# Mutational analysis of a nanobody designed against small ubiquitin-related modifier 3-like

The target was small ubiquitin-related modifier 3-like, from Euteleostomi.

Target sequence: MSEDKPKEGVKTENDHINLKVAGQDGSVVQFKIKRHTPLSKLMKAYCERQGLSIRQIRFRFDGQPINETDTPAQLEMEDEDTIDVFQQQTGGSC

Starting nanobody, numbered sequentially along the chain: EVQLVESGGGVVQPGGSLRLSCAASGFTSSKGLMYWYRQAAGIERELIASIYSSGLARYADSVKGRFTISRDNSENTMYLQMNSLRAEDTGLYYCVKRERYRVSPGERYLEDHWGQGTLVTVSS

Structure prediction before any mutation:
Amino acid sequence: MSEDKPKEGVKTENDHINLKVAGQDGSVVQFKIKRHTPLSKLMKAYCERQGLSIRQIRFRFDGQPINETDTPAQLEMEDEDTIDVFQQQTGGSC
Amino acid sequence: EVQLVESGGGVVQPGGSLRLSCAASGFTSSKGLMYWYRQAAGIERELIASIYSSGLARYADSVKGRFTISRDNSENTMYLQMNSLRAEDTGLYYCVKRERYRVSPGERYLEDHWGQGTLVTVSS
């Protein structure tokens, strides 16, 4: 009645995927996001959860920067893919 | 056996145009990030443009507005339209395609494949 499975082989790519966000300290935070939702939503949530400013860090997927308007679908992200976080610093501990 | 073959390089006057092509073969999928790097003598390689199979494209500031990257997924081919060429655009232009392997549901392996490059010379 209510548990009808949709299509074979196309169950998670149209709606949601799980993405991992890996910090340089080895931490991993997992987010579930729709494939067509701008990744800015995930990046803001990560910064809020971690107490970070988005201006102080950069997000990369497969070595490429992630822009706020990019979506998982546009970047060809798949379930369980990892986004890497790097600090954006120009002076360090000068 | 994967292969990337660039073409379209040559000698052109400042203000001129060239269209580079990159034919990819041997890849298991038409997906994957493709991009162009260039390398001038005595300078590190510079990423100048990239494009996903979705059509999402990005450009370095040095070429934005002058270069246009595109791809044809059915032909597994990428293009770079270069307009308003300048002397500083001279260099060896490399096609790069990223291949992703899934080893297990949460484990991916990345490998970048490079072409041999095509030479672009902009001189008066």
């Amino acid at each position: 009645m209510s548990e009808d499975k949709p299509k074979e082989g196309v169950k998670t790519e149209n709606d949601h995927i799980n993405l991992k966000v890996a910090g340089q300290d080895g931490s991993v935070v997992q987010f579930k996001i729709k494939r067509h939702t701008p990744l800015s939503k995930l990046m803001k949530a990560y910064c809020e959860r971690q107490g970070l400013s988005i201006r102080q860090i950069r997000f990369r997927f497969d070595g490429q920067p992630i822009n706020e308007t990019d979506t998982p679908a546009q970047l060809e992200m798949e379930d369980e893919d990892t986004i890497d976080v790097f600090q954006q610093q120009t002076g360090g501990s000068c | 056996e994967v292969q990337l073959v660039e073409s379209g390089g040559g000698v052109v006057q400042p203000g001129g145009s060239l269209r580079l092509s990159c034919a990819a073969s041997g890849f298991t999928s038409s997906k994957g990030l493709m991009y162009w790097y260039r390398q001038a003598a005595g300078i590190e390689r510079e990423l100048i443009a990239s494009i996903y199979s979705s059509g999402l494209a990005r450009y370095a500031d040095s070429v934005k507005g002058r270069f246009t990257i595109s791809r044809d997924n059915s032909e597994n081919t990428m293009y770079l339209q270069m307009n308003s060429l300048r002397a500083e655009d001279t260099g060896l232009y490399y096609c790069v395609k990223r291949e992703r392997y899934r080893v297990s549901p949460g484990e991916r392996y990345l490998e970048d494949h490079w072409g041999q490059g095509t030479l672009v010379t902009v001189s008066s």

Binding was never measured; all structures and outcomes described here are computed predictions.

## 1. Y52->M and R100->H

The nanobody was given Y52->M and R100->H; predicted binding diminished relative to the starting design, which remained the reference. In CDR2, Y52 had rested against target L75 and E76, while R100 in CDR3 had formed salt bridges with target D62, E78 and D81. The variant could not be placed reliably, so its contacts were unknown. Losing either the aromatic ring or the positive charge, which histidine mostly lacks, could have been responsible.

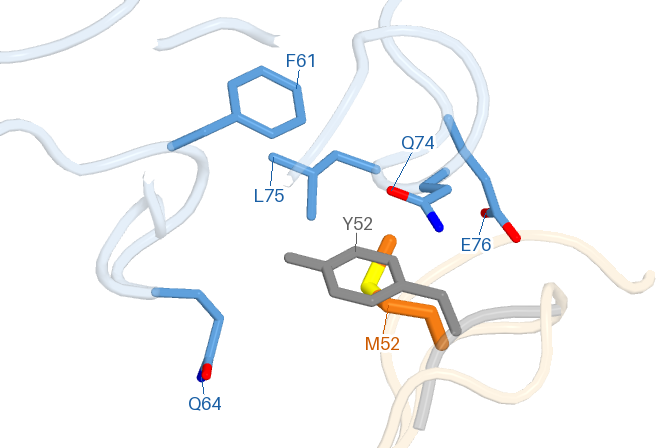
Y52->M near target F61, Q64, Q74, L75 and E76, with the old side chain in gray, the new one in orange and target residues in blue. These views use one predicted model apiece and draw its polar contacts as dashes; the text counts only contacts that most of the models share.

## 2. L56->T

In our computational screen, L56->T was predicted to weaken binding. L56 in CDR2 had only grazed target D70, Q74 and L75, and no dependable binding mode emerged with threonine. Such light contacts did not readily explain the loss, although a smaller, polar, β-branched residue may have covered the edge of the site less well or altered the loop.

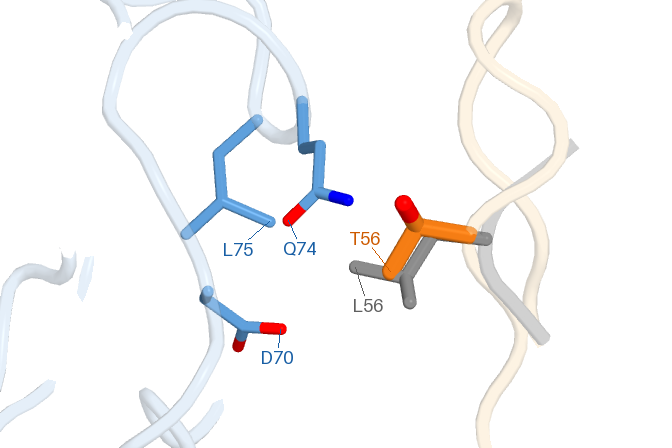
L56->T beside target D70, Q74 and L75.

## 3. L33->R and R108->Y

For the variant carrying L33->R and R108->Y, the computed result was a loss of binding relative to the reference. L33 in CDR1 had packed against target Q64. R108 in CDR3 had paired with target E78 and D81 and hydrogen-bonded to the backbone of target D79. The new complex was uncertain. Tyrosine cannot form salt bridges, which suggested one cause, but the longer, charged residue at position 33 could also have contributed.

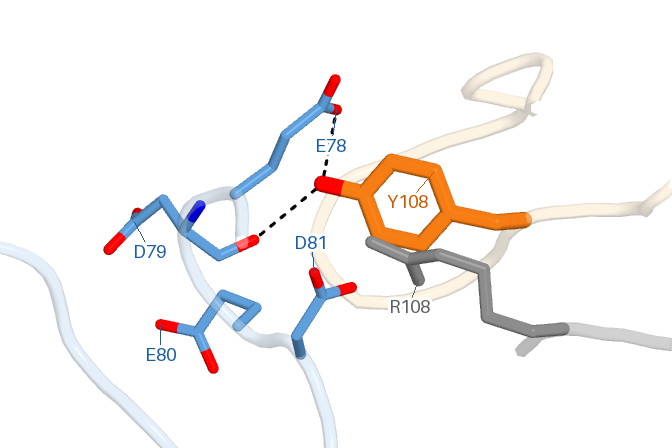
R108->Y with target E78, D79, E80 and D81.

## 4. Y52->M

Y52->M was introduced alone; modelled binding diminished. The tyrosine's packing against target L75 and E76 gave way to a poorly defined complex. Methionine is hydrophobic but flexible, and probably substituted poorly for a flat, rigid ring. This mutation was therefore sufficient for a predicted loss, leaving the effect of R100->H in the first variant unresolved.

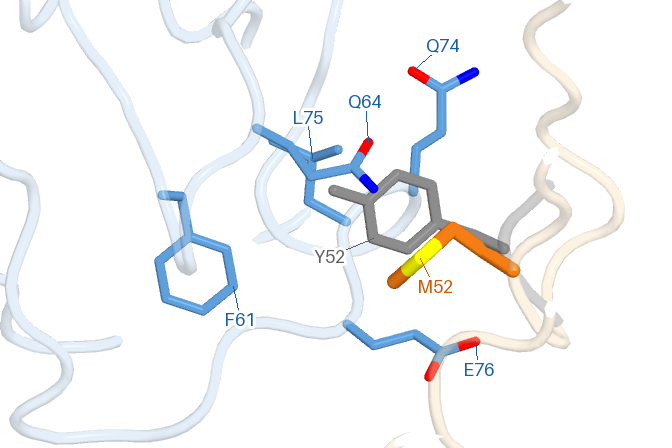
Y52->M among target F61, Q64, Q74, L75 and E76.

## 5. Y52->D

The screen predicted that Y52->D would weaken binding severely. No reliable arrangement of the two proteins was found. Aspartate removed the ring that had covered target L75 and E76, and would have brought a negative charge close to that glutamate. Repulsion added to lost packing may explain why it fared worse than methionine.

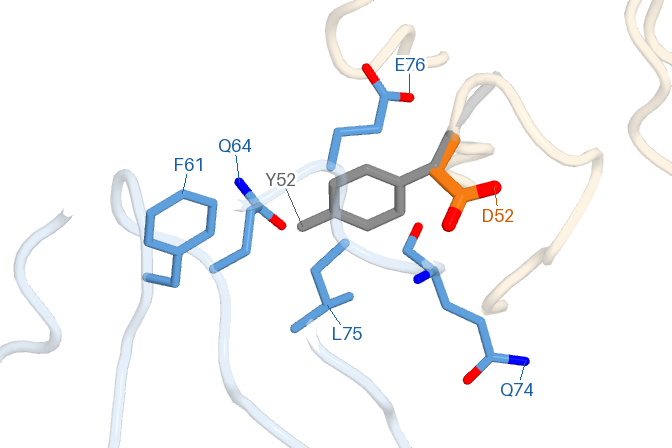
Y52->D laid onto the reference pose, with target F61, Q64, Q74, L75 and E76.

## 6. Y52->W and E107->R

When Y52->W and E107->R were examined together, the result was a predicted gain in binding, and this variant became the reference. W52 kept the packing against target L75 and E76 and extended it to target Q64. Position 107 in CDR3 made no persistent contact as either glutamate or arginine. The broader indole ring offered the more direct explanation, but the charge reversal might also have suited the acidic target surface, and neither mutation was tested alone.

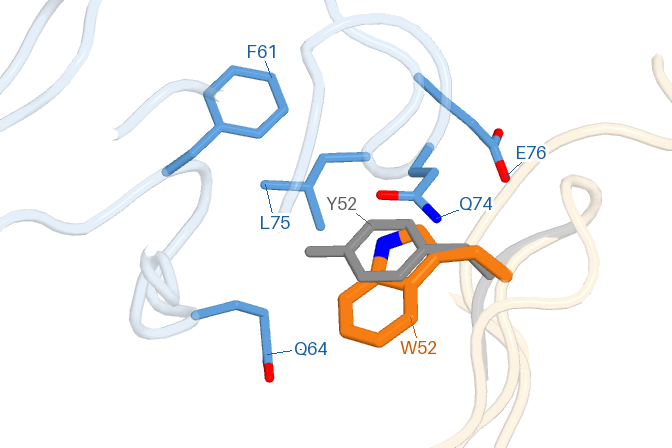
Y52->W with target F61, Q64, Q74, L75 and E76.

## 7. G32->N and R58->L

G32->N was combined with R58->L; predicted binding fell sharply. The backbone of G32 in CDR1 had hydrogen-bonded to target E76. R58 in CDR2 had bonded to the backbone of target P65 and formed a salt bridge with target D70. The variant's placement was uncertain, but a leucine side chain can supply neither of those arginine interactions, and asparagine may have crowded the loop where glycine had fitted.

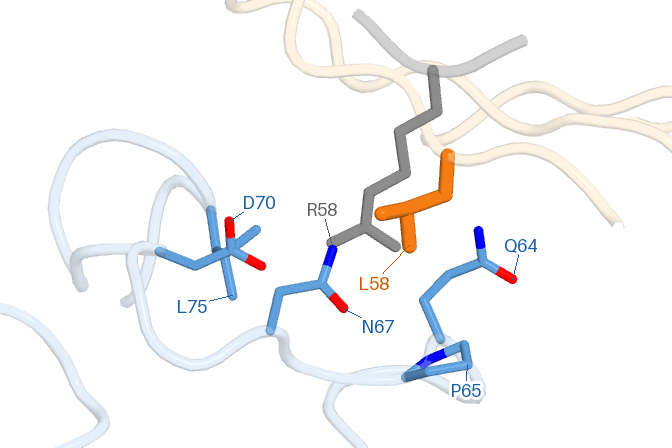
R58->L near target Q64, P65, N67, D70 and L75.

## 8. K31->R, Y35->H and V103->K

In our screen, K31->R, Y35->H and V103->K were together predicted to strengthen binding, and all were carried into the new reference. In CDR1, K31 had only brushed target E76, whereas R31 formed a salt bridge with it. H35 lightly touched target Q64, where Y35 had made no stable contact. Position 103 in CDR3 had no lasting partner before or after. Arginine's longer reach and broad guanidinium group plausibly helped, although the individual contributions could not be separated.

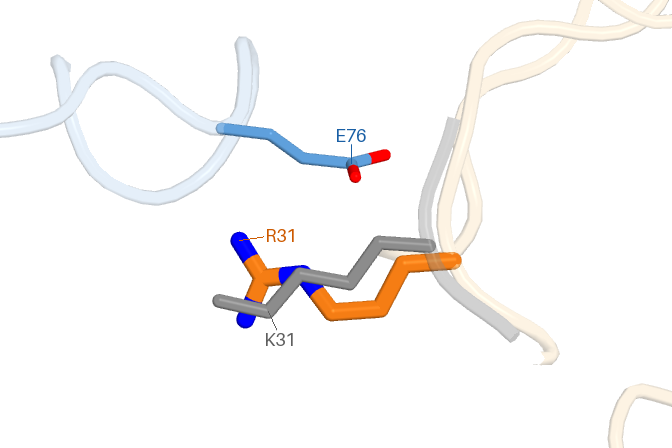
K31->R beside target E76.

## 9. W52->Y and R58->N

The variant with W52->Y and R58->N showed a large computed loss of binding against the reference. W52 had spanned target Q64, L75 and E76, and R58 had held target P65 and D70; their replacements' contacts could not be assigned. Tyrosine had supported a defined interface in the starting design, so suspicion fell more on the short, neutral asparagine, though the smaller ring may have added to the loss.

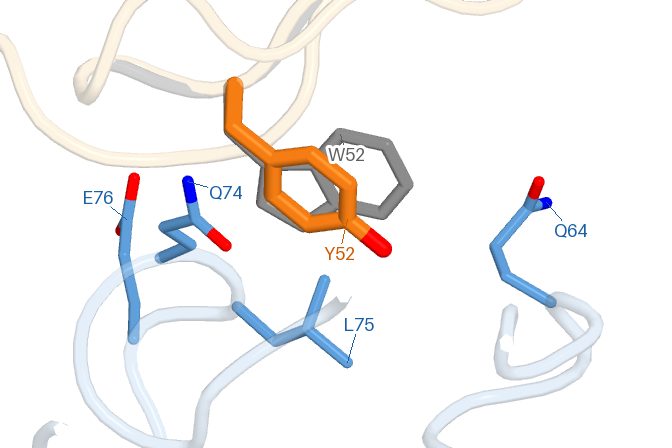
W52->Y with target Q64, Q74, L75 and E76.

## 10. L110->D

The reference was given L110->D; modelled binding was greatly diminished. L110 in CDR3 had lain against target D62, and with aspartate the nanobody had no well-defined position. The mutation would have exchanged nonpolar packing for a pair of neighbouring carboxylates, making charge repulsion a likely cause.

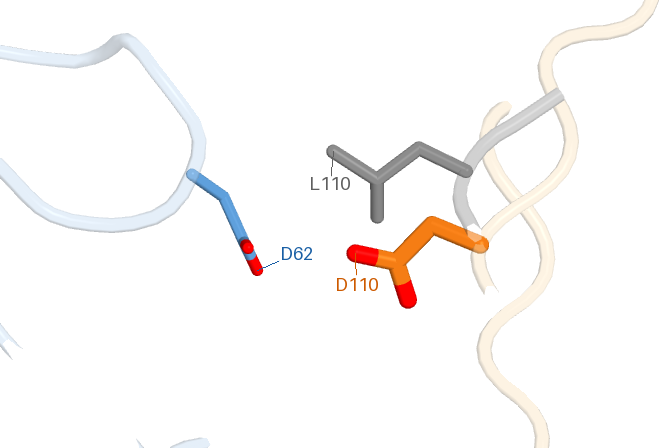
L110->D next to target D62.

## 11. W52->V

W52->V was predicted to weaken binding drastically. Tryptophan had covered target Q64, L75 and E76, whereas the valine variant yielded no trustworthy complex. A short, branched side chain probably could not span that surface. Together with the methionine result, this suggested that hydrophobicity was insufficient here without a broad aromatic face.

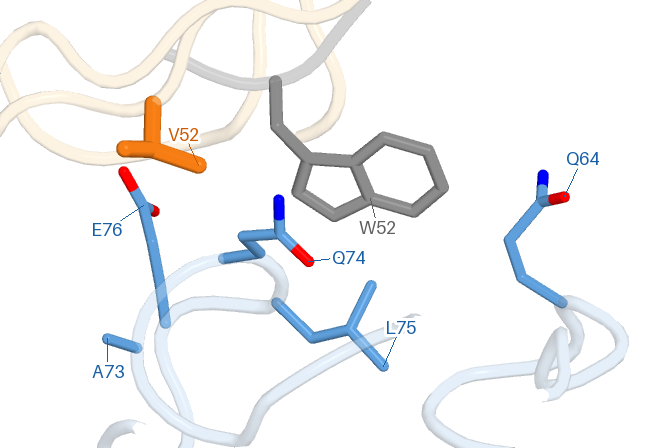
W52->V among target Q64, A73, Q74, L75 and E76.

## 12. L33->G and R98->M

Binding was examined for L33->G with R98->M, and the prediction was a large loss relative to the reference. L33 had contacted target Q64, and R98 in CDR3 had donated a hydrogen bond to the backbone of target D62. The new interface was unresolved. Glycine leaves no side chain for packing, and methionine lacks arginine's charge and donor groups, so either change could have been costly.

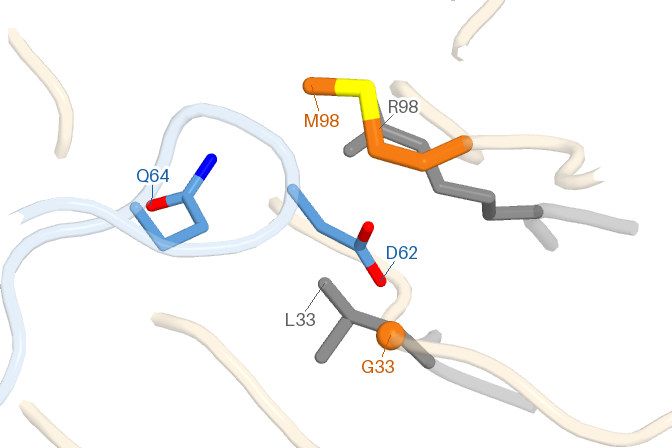
R98->M and L33->G with target D62 and Q64.

## 13. G32->K

G32->K was made alone; predicted binding dropped steeply. The backbone hydrogen bond from G32 to target E76 disappeared, and K32 made only glancing contact with that residue. The neighbouring nanobody residue R31 also lost its salt bridge to target E76. Although lysine was complementary in charge, its side chain apparently disturbed the close approach of CDR1, which may depend on glycine's small size or backbone freedom.

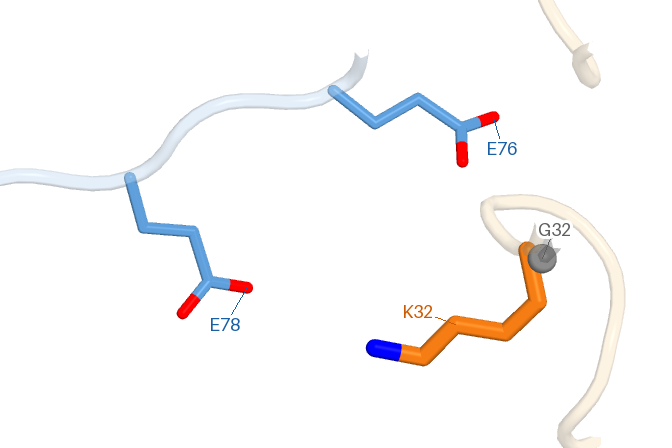
G32->K near target E76 and E78.

## 14. L33->N, S54->A and L56->I

The screen predicted much weaker binding for L33->N, S54->A and L56->I combined. In the reference, L33 had packed against target Q64, S54 in CDR2 had rested on target Q74 and hydrogen-bonded to its backbone, and L56 had skimmed target D70, Q74 and L75. The variant could not be positioned with confidence. Removal of the serine hydroxyl, added polarity at position 33 and altered branching at position 56 were all possible causes.

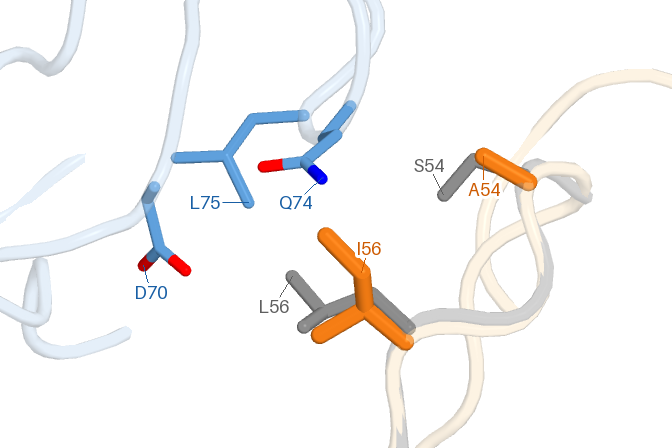
S54->A and L56->I beside target D70, Q74 and L75.

## 15. Y109->E

For Y109->E, the computed result was a gain in binding over the reference, which this variant then replaced. Neither tyrosine nor glutamate at this CDR3 position engaged the target consistently. The changes appeared nearby: nanobody R107 gained a salt bridge with target D84, and nanobody R108 regained one with target E78 that had been present in the starting design. The effect was probably indirect, perhaps through a loop conformation that presented these arginines more favorably.

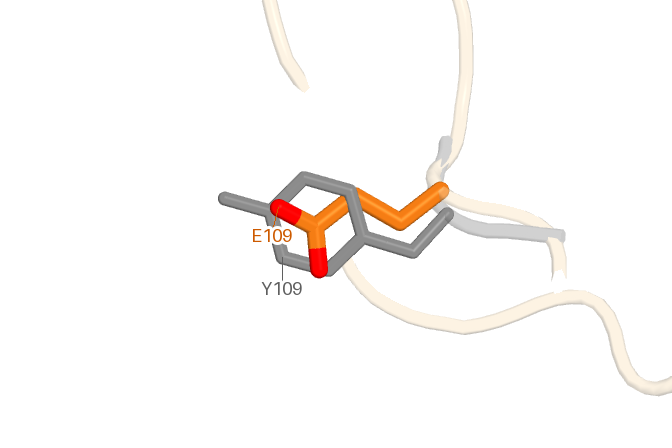
Y109->E, with no target residue close enough to be drawn.

## 16. G32->A and L56->I

G32->A was paired with L56->I; modelled binding was strongly diminished. G32 had made its backbone hydrogen bond to target E76, and L56 by this stage packed against target Q74. No credible binding geometry was obtained for the variant. Even a methyl group may have been too much at position 32, but L56->I had also featured in an earlier large loss, so neither mutation could be singled out.

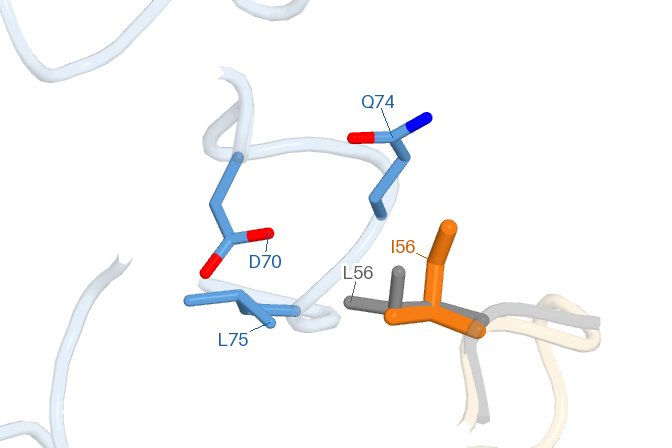
L56->I with target D70, Q74 and L75.

## 17. S54->D and R58->N

In our screen, S54->D with R58->N was predicted to weaken binding greatly. S54 and R58 had bonded to the target backbone at Q74 and P65, respectively, and R58 had also paired with target D70. The resulting complex was too uncertain to interpret. Besides endangering these bonds, both mutations made CDR2 more negative, which presumably suited the acidic site poorly.

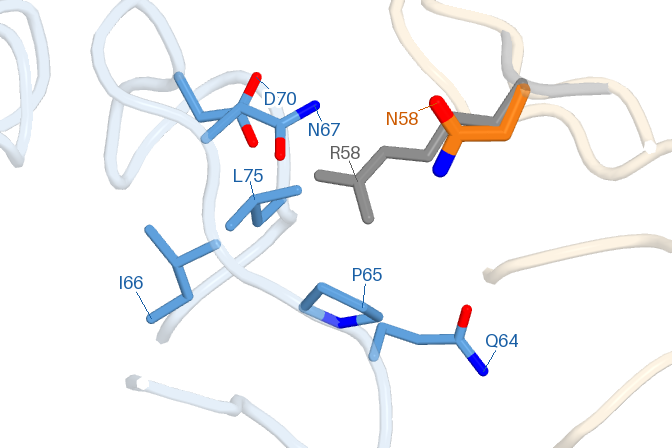
R58->N laid onto the reference pose, with target Q64, P65, I66, N67, D70 and L75.

## 18. G32->N, S54->R and R98->K

The variant carrying G32->N, S54->R and R98->K gave a large predicted loss of binding relative to the reference. The original residues had hydrogen-bonded to target E76, Q74 and D62, respectively, and no replacement contacts could be established. Added positive charge was evidently not enough. The loss of glycine fitted earlier results, although arginine's bulk at position 54 or lysine's different donor geometry at position 98 may also have mattered.

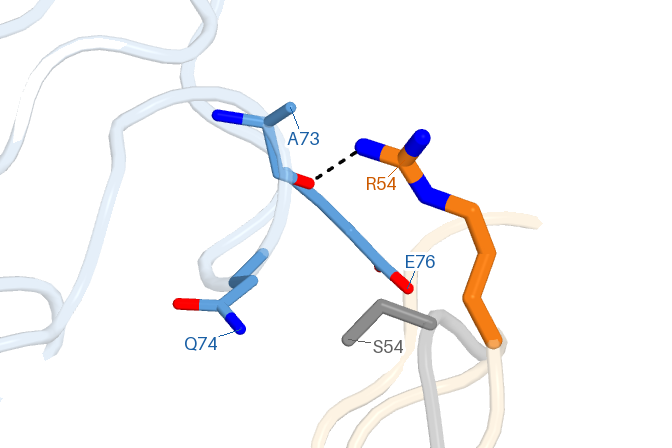
S54->R near target A73, Q74 and E76.

## The final design and the preferences of the target

The best design was variant 15, which carried K31->R, Y35->H, Y52->W, V103->K, E107->R and Y109->E. It was predicted to bind far better than the starting nanobody, and its interface was modelled with confidence.

Final sequence: EVQLVESGGGVVQPGGSLRLSCAASGFTSSRGLMHWYRQAAGIERELIASIWSSGLARYADSVKGRFTISRDNSENTMYLQMNSLRAEDTGLYYCVKRERYRKSPGRRELEDHWGQGTLVTVSS

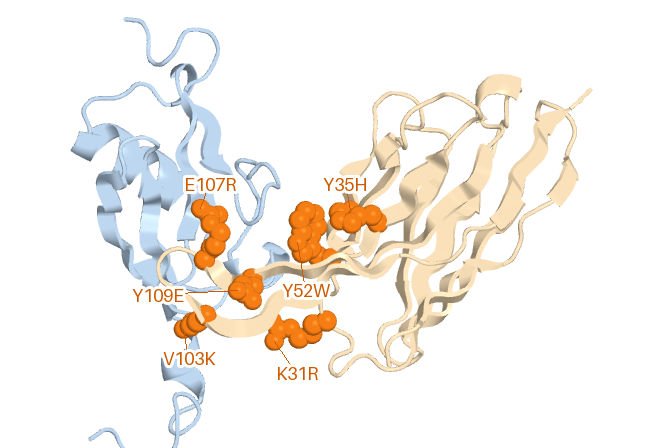
The whole final complex, with the target in pale blue, the nanobody in pale orange and the side chains that differ from the start as orange spheres.

The predictions favored a binder that met the target's acidic residues with well-placed arginines: R31 at target E76, R58 at target D70, R100 at target D62, E78 and D81, R107 at target D84, and R108 at target E78 and D81. They also favored a large aromatic residue at position 52, with tryptophan covering target Q64, L75 and E76, and leucines at positions 33, 56 and 110 against target Q64, Q74 and D62, respectively. Hydrogen bonds completed the interface, from nanobody G32 and S53 to target E76, and from nanobody S54, R58 and R98 to the target backbone.

Single mutations supported the preferences for glycine at position 32, an aromatic ring at 52, leucine at 56 and 110, and glutamate over tyrosine at 109; the rest relied on combined mutations or modelled contacts alone. The predictions argued against adding a side chain at position 32, giving up the ring at 52, replacing the contacting arginines, or placing an acidic residue directly against this acidic surface.